# A nanobody against a major tail protein

The target was a major tail protein, or possibly one domain of it. Its site combined hydrophobic side chains on strands with surrounding loops that offered exposed backbone, charged groups and further nonpolar surface.

Target sequence: MAKVFNVYKKDGSKVLTEVTSPAKITGLLADKTYPKGEFQVSAIEEGKAESEKVDIPEFKTQALIVDPPVEPSETA

Starting nanobody: QVQLVESGGGLVQAGGSLRLSCAASGSISNIFEMGWYRQAPGKQRELVAAIYSSGTARYADSVKGRFTISRDNAKNTVYLQMNSLKPGDTAVYYCNLFEVYNSTLNDYWGQGTQVTVSS

Backbone model:
Amino acid sequence: MAKVFNVYKKDGSKVLTEVTSPAKITGLLADKTYPKGEFQVSAIEEGKAESEKVDIPEFKTQALIVDPPVEPSETA
Amino acid sequence: QVQLVESGGGLVQAGGSLRLSCAASGSISNIFEMGWYRQAPGKQRELVAAIYSSGTARYADSVKGRFTISRDNAKNTVYLQMNSLKPGDTAVYYCNLFEVYNSTLNDYWGQGTQVTVSS
Repeated sequence: MAKVFNVYKKDGSKVLTEVTSPAKITGLLADKTYPKGEFQVSAIEEGKAESEKVDIPEFKTQALIVDPPVEPSETA
Repeated sequence: QVQLVESGGGLVQAGGSLRLSCAASGSISNIFEMGWYRQAPGKQRELVAAIYSSGTARYADSVKGRFTISRDNAKNTVYLQMNSLKPGDTAVYYCNLFEVYNSTLNDYWGQGTQVTVSS
């Protein structure tokens, strides 16, 4: 049985419930740096109680890529 | 892409000790958990120990008091000190890690290292 995760916001609200890896954290803004602890994760192994929440380290979301004819695209 | 390299497995007499190492390399930035699982022939893979980015560790009941997991965040390396080994600890030991990258929670696994405990 796969290990599952709960992902929480700092305020305690749950954003992902019992998801297996890989799992996308949804509802995030594009091209944004989320500081350490803005989100927290806990794990549930088969047959075990939910772990304590731990801070997710700082991470940055990808820029939103949309159809290019409206806005200038990034070039190399 | 993340690569995990395990080392330290081998043959050891009951009552002996081994130290496993797992080094993570490649494009890793946001590891929140590293750990060890093991699988013996004819058995399901089971958690042995996990350590979170906070430093908090978690152990299977069968290894508490004998095994210690530790982590070197600067090297992205996790260690498993295995003391008072028993024949029942014989298994392939797999390192894994979990990270968040580009808003995706991901897992990676090593190839496994054999630990054999003889009586």

All structures and binding effects here were computed, not measured. Numbering runs sequentially along each chain, not by an antibody scheme.

In the starting model, the binder's third binding loop, CDR3, paired its backbone with target Ala23 and Ile25, while CDR1 rested on target Phe5, Val41 and Phe59. Each variant was made from the parent sequence, meaning the best design up to that point.

## CDR3 and the neighbouring loops

We began with Asn102Gly+Asp107Tyr in CDR3. Binder Asn102 had rested against target Gln62, and Asp107 had hydrogen-bonded to target Ser21. By prediction, the pair probably left the binder holding much less tightly. No reliable complex emerged, so contacts could not explain the loss.

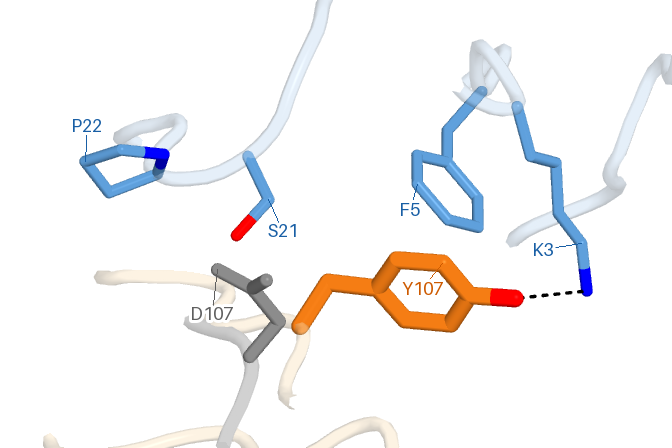
Asp107Tyr near target Lys3, Phe5 and Ser21, with the old side chain gray, the new one orange and target residues blue. Throughout, dashed lines are the polar contacts of just the one model drawn; the text follows the consensus of the predictions, so the two can differ.

Ser103Asp+Asp107Gln changed the same partner of target Ser21, along with the serine whose backbone paired with target Ile25. The predicted effect on binding was a large reduction. The model found no convincing placement, and either replacement could have been responsible.

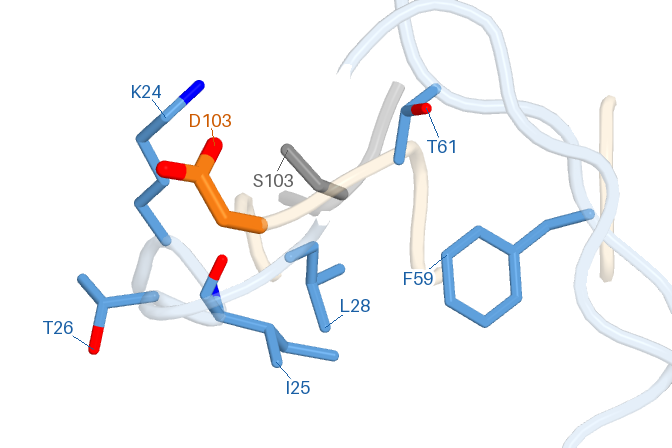
Ser103Asp, laid onto the parent's pose, near target Lys24, Ile25 and Leu28.

Glu33Ala+Leu105Phe replaced a CDR1 glutamate, salt-bridged to target Lys3 but close to target Glu45, and a leucine lying against target Phe5 and Ser21. Modelling suggested that this loosened binding. The docking was uncertain, though phenylalanine may have been too bulky here.

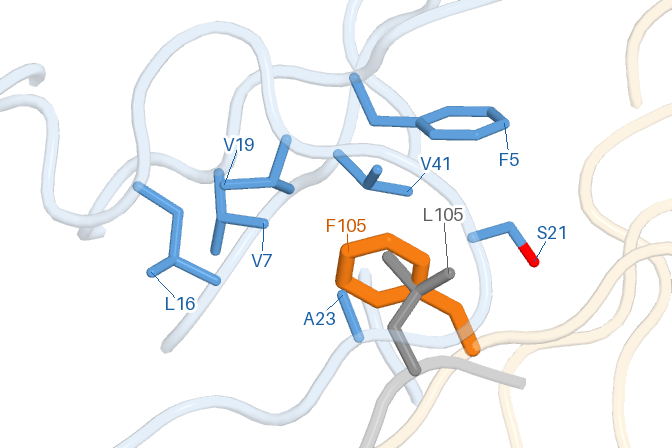
Leu105Phe among target Phe5, Ser21, Ala23 and Val41.

Next came Asn30Lys+Ser54Phe. In CDR1, Asn30 had leaned on target Phe59, while Ser54 in CDR2 only grazed target Val54. Afterwards the binder was expected to bind far more loosely. Without a dependable structure, the cause stayed open.

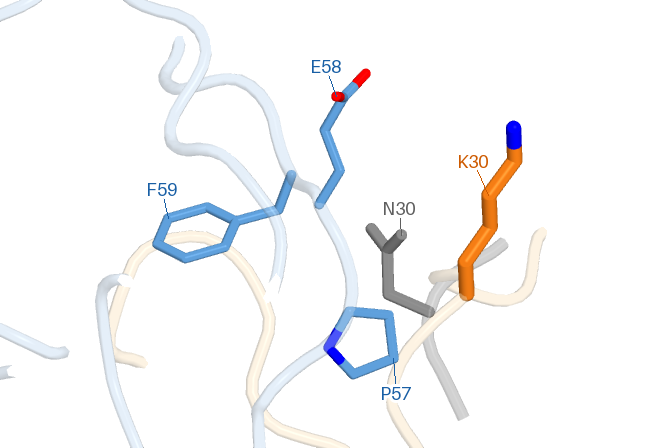
Asn30Lys, superimposed on the parent's pose, beside target Pro57, Glu58 and Phe59.

Phe98Trp+Ser103Met enlarged a ring that touched target Lys3, Phe5 and Ser21, and replaced the serine beside target Ile25. Compared with the parent sequence, this variant showed a loss of predicted affinity. Its position was unresolved, so crowding by the larger side chains was only a guess.

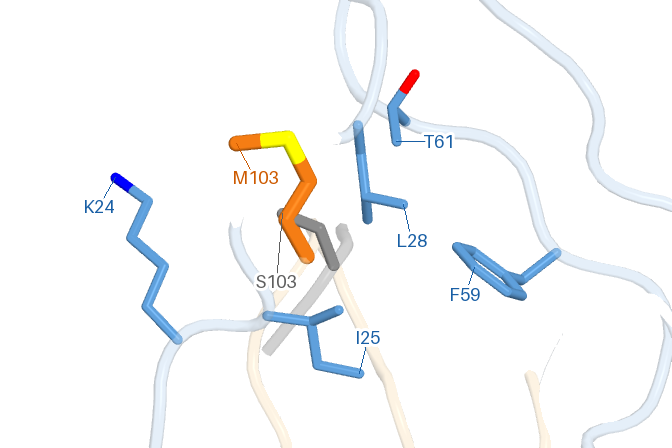
Ser103Met near target Lys24, Ile25, Leu28 and Phe59.

## The patch around target Val41 and Pro57

Phe32Ile+Tyr52Glu exchanged two aromatic residues: Phe32 had contacted target Phe5 and Val41, and Tyr52 target Val54. In the model, this probably left the binder binding more tightly, and it became the parent sequence.

The nanobody shifted. Ile32 settled on target Val41, Val54 and Pro57, Glu52 stayed on Val54, and CDR3 gained packing against target Val41, Ile56 and Pro57. Binder Glu33 lost its salt bridge but also its proximity to the like-charged target Glu45. The gain may have come from this overall reseating.

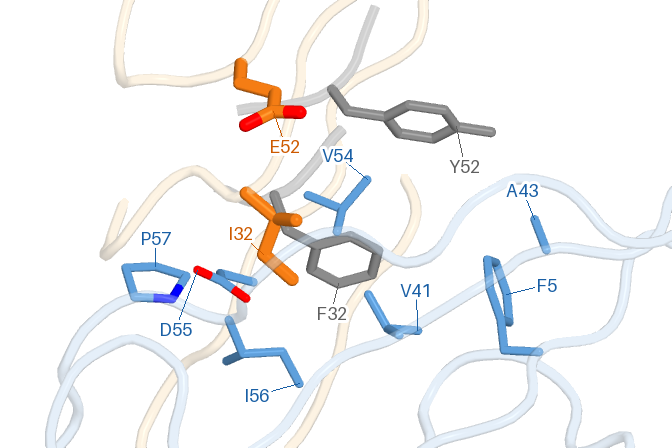
Phe32Ile+Tyr52Glu with target Phe5, Val41, Val54 and Pro57.

Ile32Thr+Thr104Met altered that new isoleucine and a CDR3 threonine resting on target Pro22. The computed effect was a reduction in binding. Thr32 touched target Ile56 and Pro57 but left Val41 and Val54, while Met104 met target Ala23 and Lys24. A smaller, polar residue at 32 plausibly covered the hydrophobic patch less well.

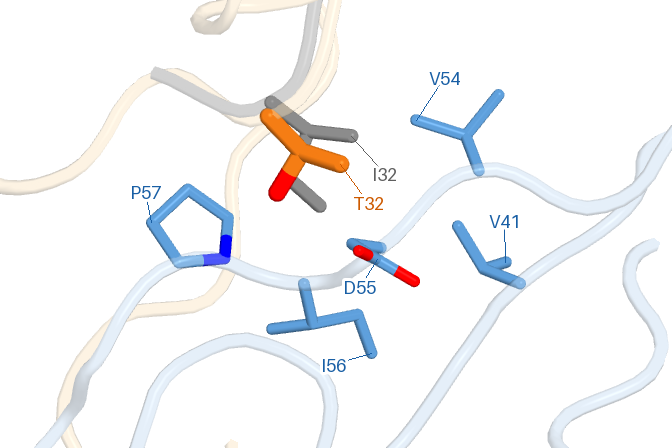
Ile32Thr beside target Val41, Val54, Ile56 and Pro57.

Ile31Val+Ile32Leu kept both positions aliphatic. Ile31 had merely brushed target Pro57, whereas Ile32 sat on the patch. The calculation suggested much looser binding. It gave no trustworthy pose, though side-chain shape may have mattered beyond hydrophobicity alone.

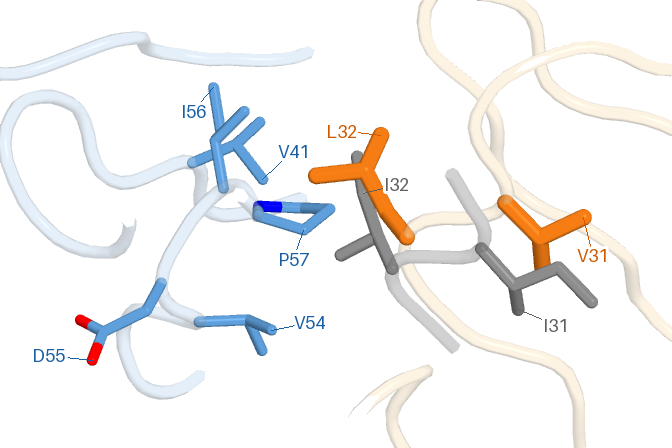
Ile31Val+Ile32Leu near target Val41, Val54 and Pro57.

## The CDR3 tip and its flanks

In Asn96Phe+Ser103Pro, the asparagine had scarcely reached target Lys3, while the serine hydrogen-bonded to target Lys24 and Ile25. After these replacements, the modelled binder likely bound more loosely.

Phe96 found no lasting partner. Pro103 kept the backbone pairing and touched target Lys24 and Leu28, but had no hydroxyl to offer, and neighbouring Asn102 traded target Gln62 for the backbone of Lys60. Disturbing this polar network may have been the cost.

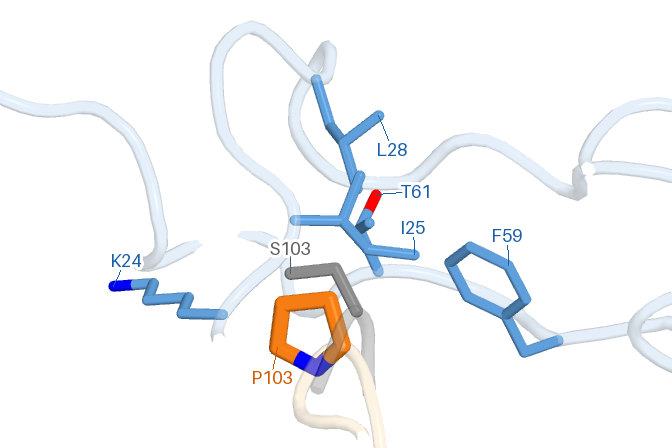
Ser103Pro with target Lys24, Ile25 and Leu28.

Leu105Arg+Asn106Asp introduced opposite charges. Leu105 had paired with the backbone of target Ala23 and lain against Ile56, while Asn106 skimmed target Ser21 and Pro22. Relative to the parent sequence, predicted affinity fell sharply. No credible complex formed, perhaps because arginine brought a charge into nonpolar surroundings.

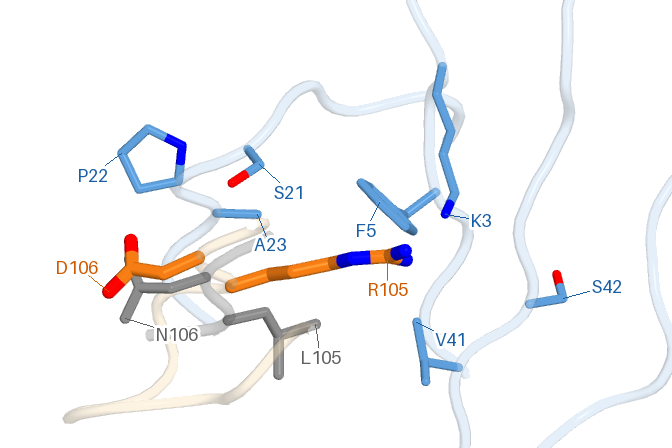
Leu105Arg+Asn106Asp, laid onto the parent's pose, near target Phe5, Ser21, Pro22 and Val41.

Asn102Leu+Thr104Tyr replaced an asparagine hydrogen-bonded to target Gln62 and the threonine on target Pro22. By prediction, the binder probably held less tightly. Leu102 still touched Gln62 but made no hydrogen bond. Tyr104 leaned on target Lys24, which lost its bond to binder Ser103. Packing apparently did not make up for those polar contacts.

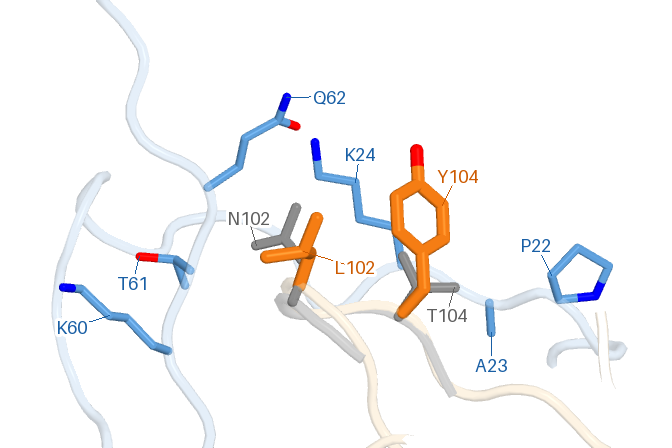
Asn102Leu+Thr104Tyr beside target Pro22, Lys24 and Gln62.

Asn102Asp+Asp107Glu revisited that asparagine and lengthened the aspartate, which by now formed a salt bridge with target Lys3. The predicted effect was an improvement, and both replacements were carried forward.

Asp102 kept the bond to the backbone of target Gln62. Glu107 retained the salt bridge and its contacts with target Phe5 and Ser21, and now also packed along Lys3. The longer reach may have helped, although neither replacement was tried alone.

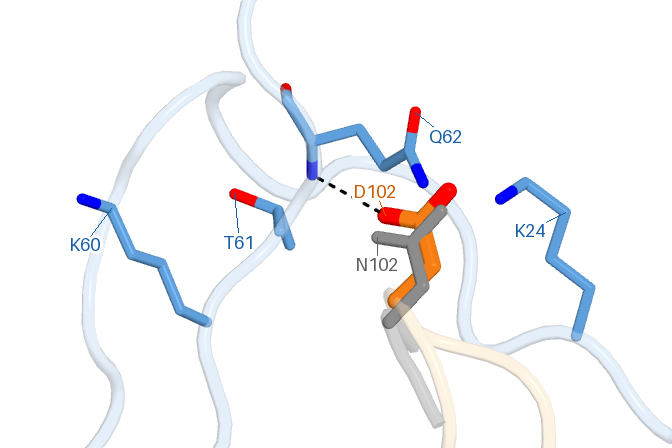
Asn102Asp near target Lys60, Thr61 and Gln62.

## The surface around target Phe5 and Ile56

Asn30Arg+Phe98Pro changed the asparagine on target Phe59 and the ring covering target Phe5 and Val41. The modelled complex suggested greatly loosened binding. Arg30 only brushed target Pro57, Pro98 held just Phe5, and several other CDR3 contacts disappeared. Proline, which restricts the backbone, may have distorted the base of the loop.

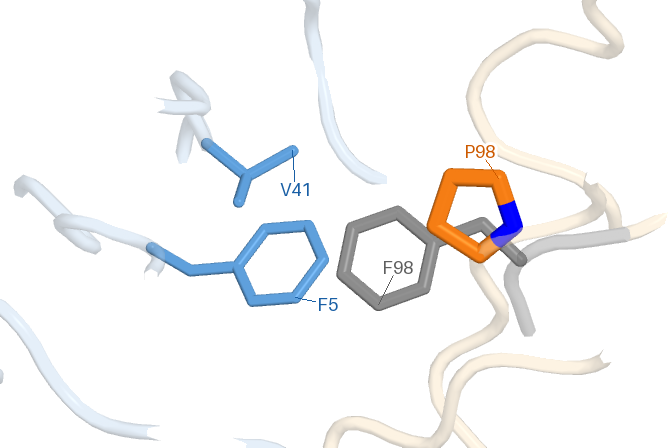
Phe98Pro with target Phe5 and Val41.

Phe98Leu+Leu105Ile replaced the same ring, together with the leucine against target Ile56. Afterwards the binder was predicted to bind much more tightly, and this became the parent sequence.

Leu98 stayed on target Phe5, while Ile105 reached Val41 as well as Ile56 and preserved its backbone pairing. Binder Tyr37, Ser103 and Thr104 gained packing on target Glu45, Leu28 and Lys24, respectively. Together, the two aliphatic residues may have let the loop sit closer.

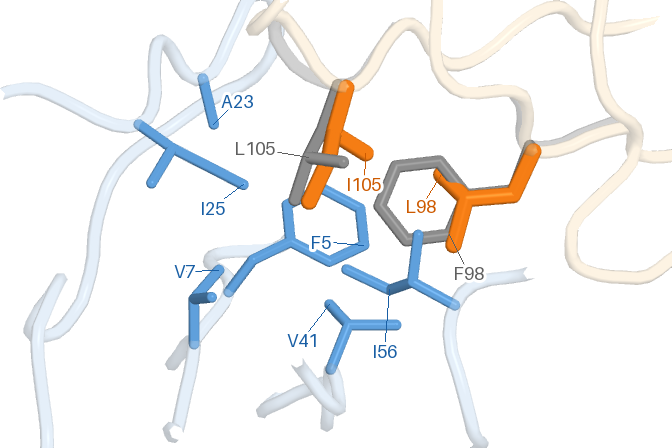
Phe98Leu+Leu105Ile among target Phe5, Ala23, Val41 and Ile56.

Leu98Tyr+Val100Gly altered the leucine on target Phe5 and a valine spanning target Ile56, Pro57 and Phe59. Against the parent sequence, the variant showed a large loss of computed affinity. No reliable pose was available, but glycine presumably gave up the valine's packing, and tyrosine may have been too large.

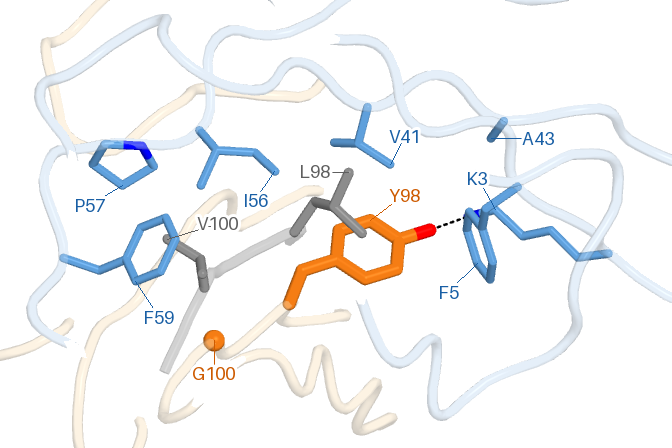
Leu98Tyr+Val100Gly near target Phe5, Val41, Ile56 and Phe59.

Val100Ile+Ile105Leu enlarged that valine and restored leucine where isoleucine had met target Val41 and Ile56. In the model, the binder probably held about as tightly, and the parent sequence was kept.

Ile100 touched target Ile56 and Phe59, Leu105 retained only its backbone bond, and Leu98 picked up target Val41. These neighbours may have compensated for one another.

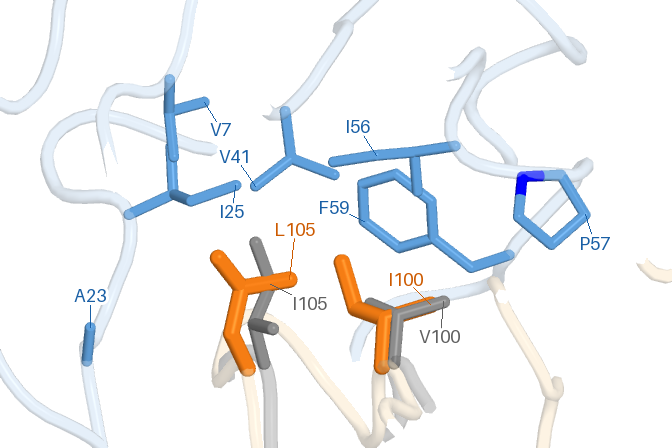
Val100Ile+Ile105Leu with target Val41, Ile56, Pro57 and Phe59.

Ile32Leu+Ile105Phe exchanged two isoleucines that both contacted target Val41 and Ile56. The predicted effect was a large reduction in binding. Leu32 still covered the patch and Phe105 met target Phe5 and Val41, but binder Tyr37, Ser103 and Thr104 lost their recently gained packing. The ring may have propped the loop away, though the contacts explained so large a loss only partly.

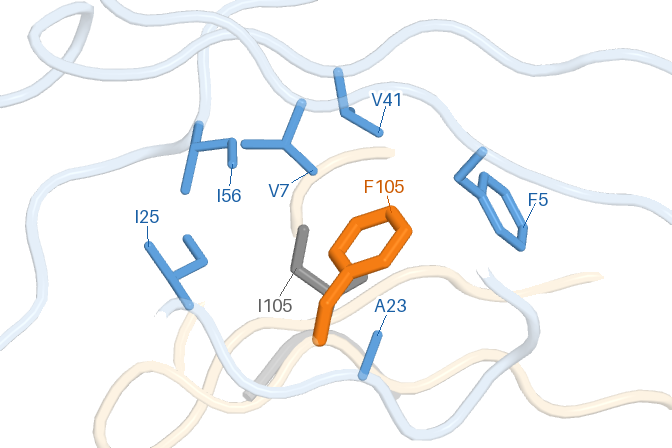
Ile105Phe among target Phe5, Ala23, Val41 and Ile56.

Tyr101Arg+Ile105Leu changed a tyrosine that hardly reached target Gln62, and again the isoleucine on target Val41 and Ile56. The modelled complex suggested looser binding. Arg101 had no stable partner, Leu105 kept only its backbone bond, and Ser103 left target Leu28, although Leu98 gained Val41. Since Leu105 had been tolerated alongside Ile100, either the arginine or the lack of that larger neighbour may have mattered.

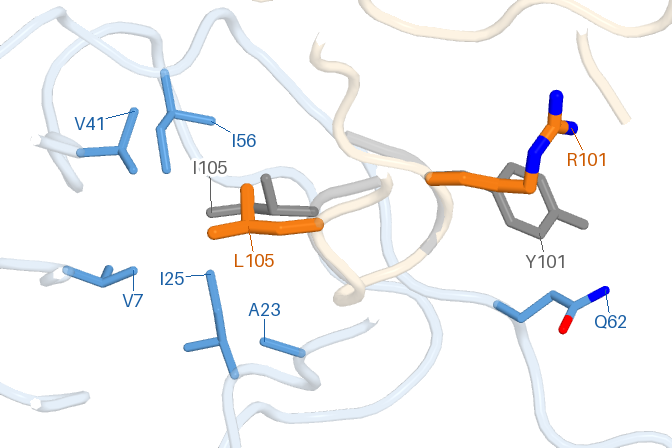
Tyr101Arg+Ile105Leu near target Val41, Ile56 and Gln62.

## The interface as a whole

The best design carried Phe32Ile+Tyr52Glu+Phe98Leu+Asn102Asp+Leu105Ile+Asp107Glu. It was predicted to bind far better than the starting nanobody, with a confidently modelled interface.

Final sequence: QVQLVESGGGLVQAGGSLRLSCAASGSISNIIEMGWYRQAPGKQRELVAAIESSGTARYADSVKGRFTISRDNAKNTVYLQMNSLKPGDTAVYYCNLLEVYDSTINEYWGQGTQVTVSS

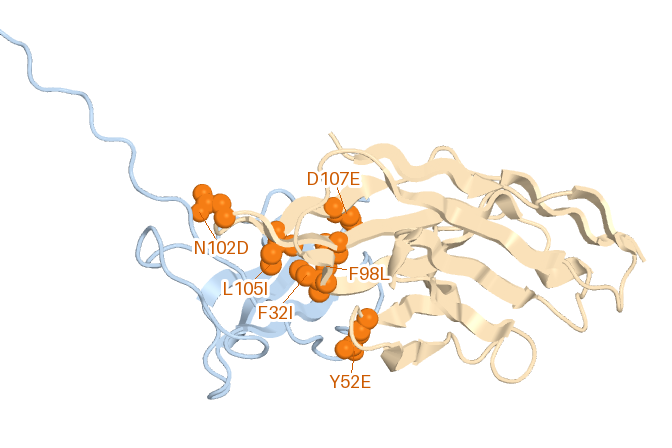
The whole final complex, with the target pale blue, the binder pale orange and side chains that differ from the start as orange spheres.

So what did this target want? Replacements always came in pairs, so preferences at single positions remained inferences. The predictions favored medium-sized aliphatic side chains over target Phe5, Val41, Ile56, Pro57 and Phe59: isoleucine at binder position 32, leucine at 98, and Val100 with Ile105, although Ile100 with Leu105 did about as well.

Around that core, they favored backbone pairing with target Ala23 and Ile25, small polar residues at binder positions 103 and 104, a hydrogen-bonding residue such as aspartate at 102 for target Gln62, and an acid at 107 for target Lys3.

They disfavored variants with tryptophan, tyrosine or proline at 98, phenylalanine or arginine at 105, leucine or threonine at 32, a positive charge at 30, or new glycines or prolines in CDR3. Above all, the predictions favored closely fitting hydrophobic side chains that left the loop's backbone pairing intact.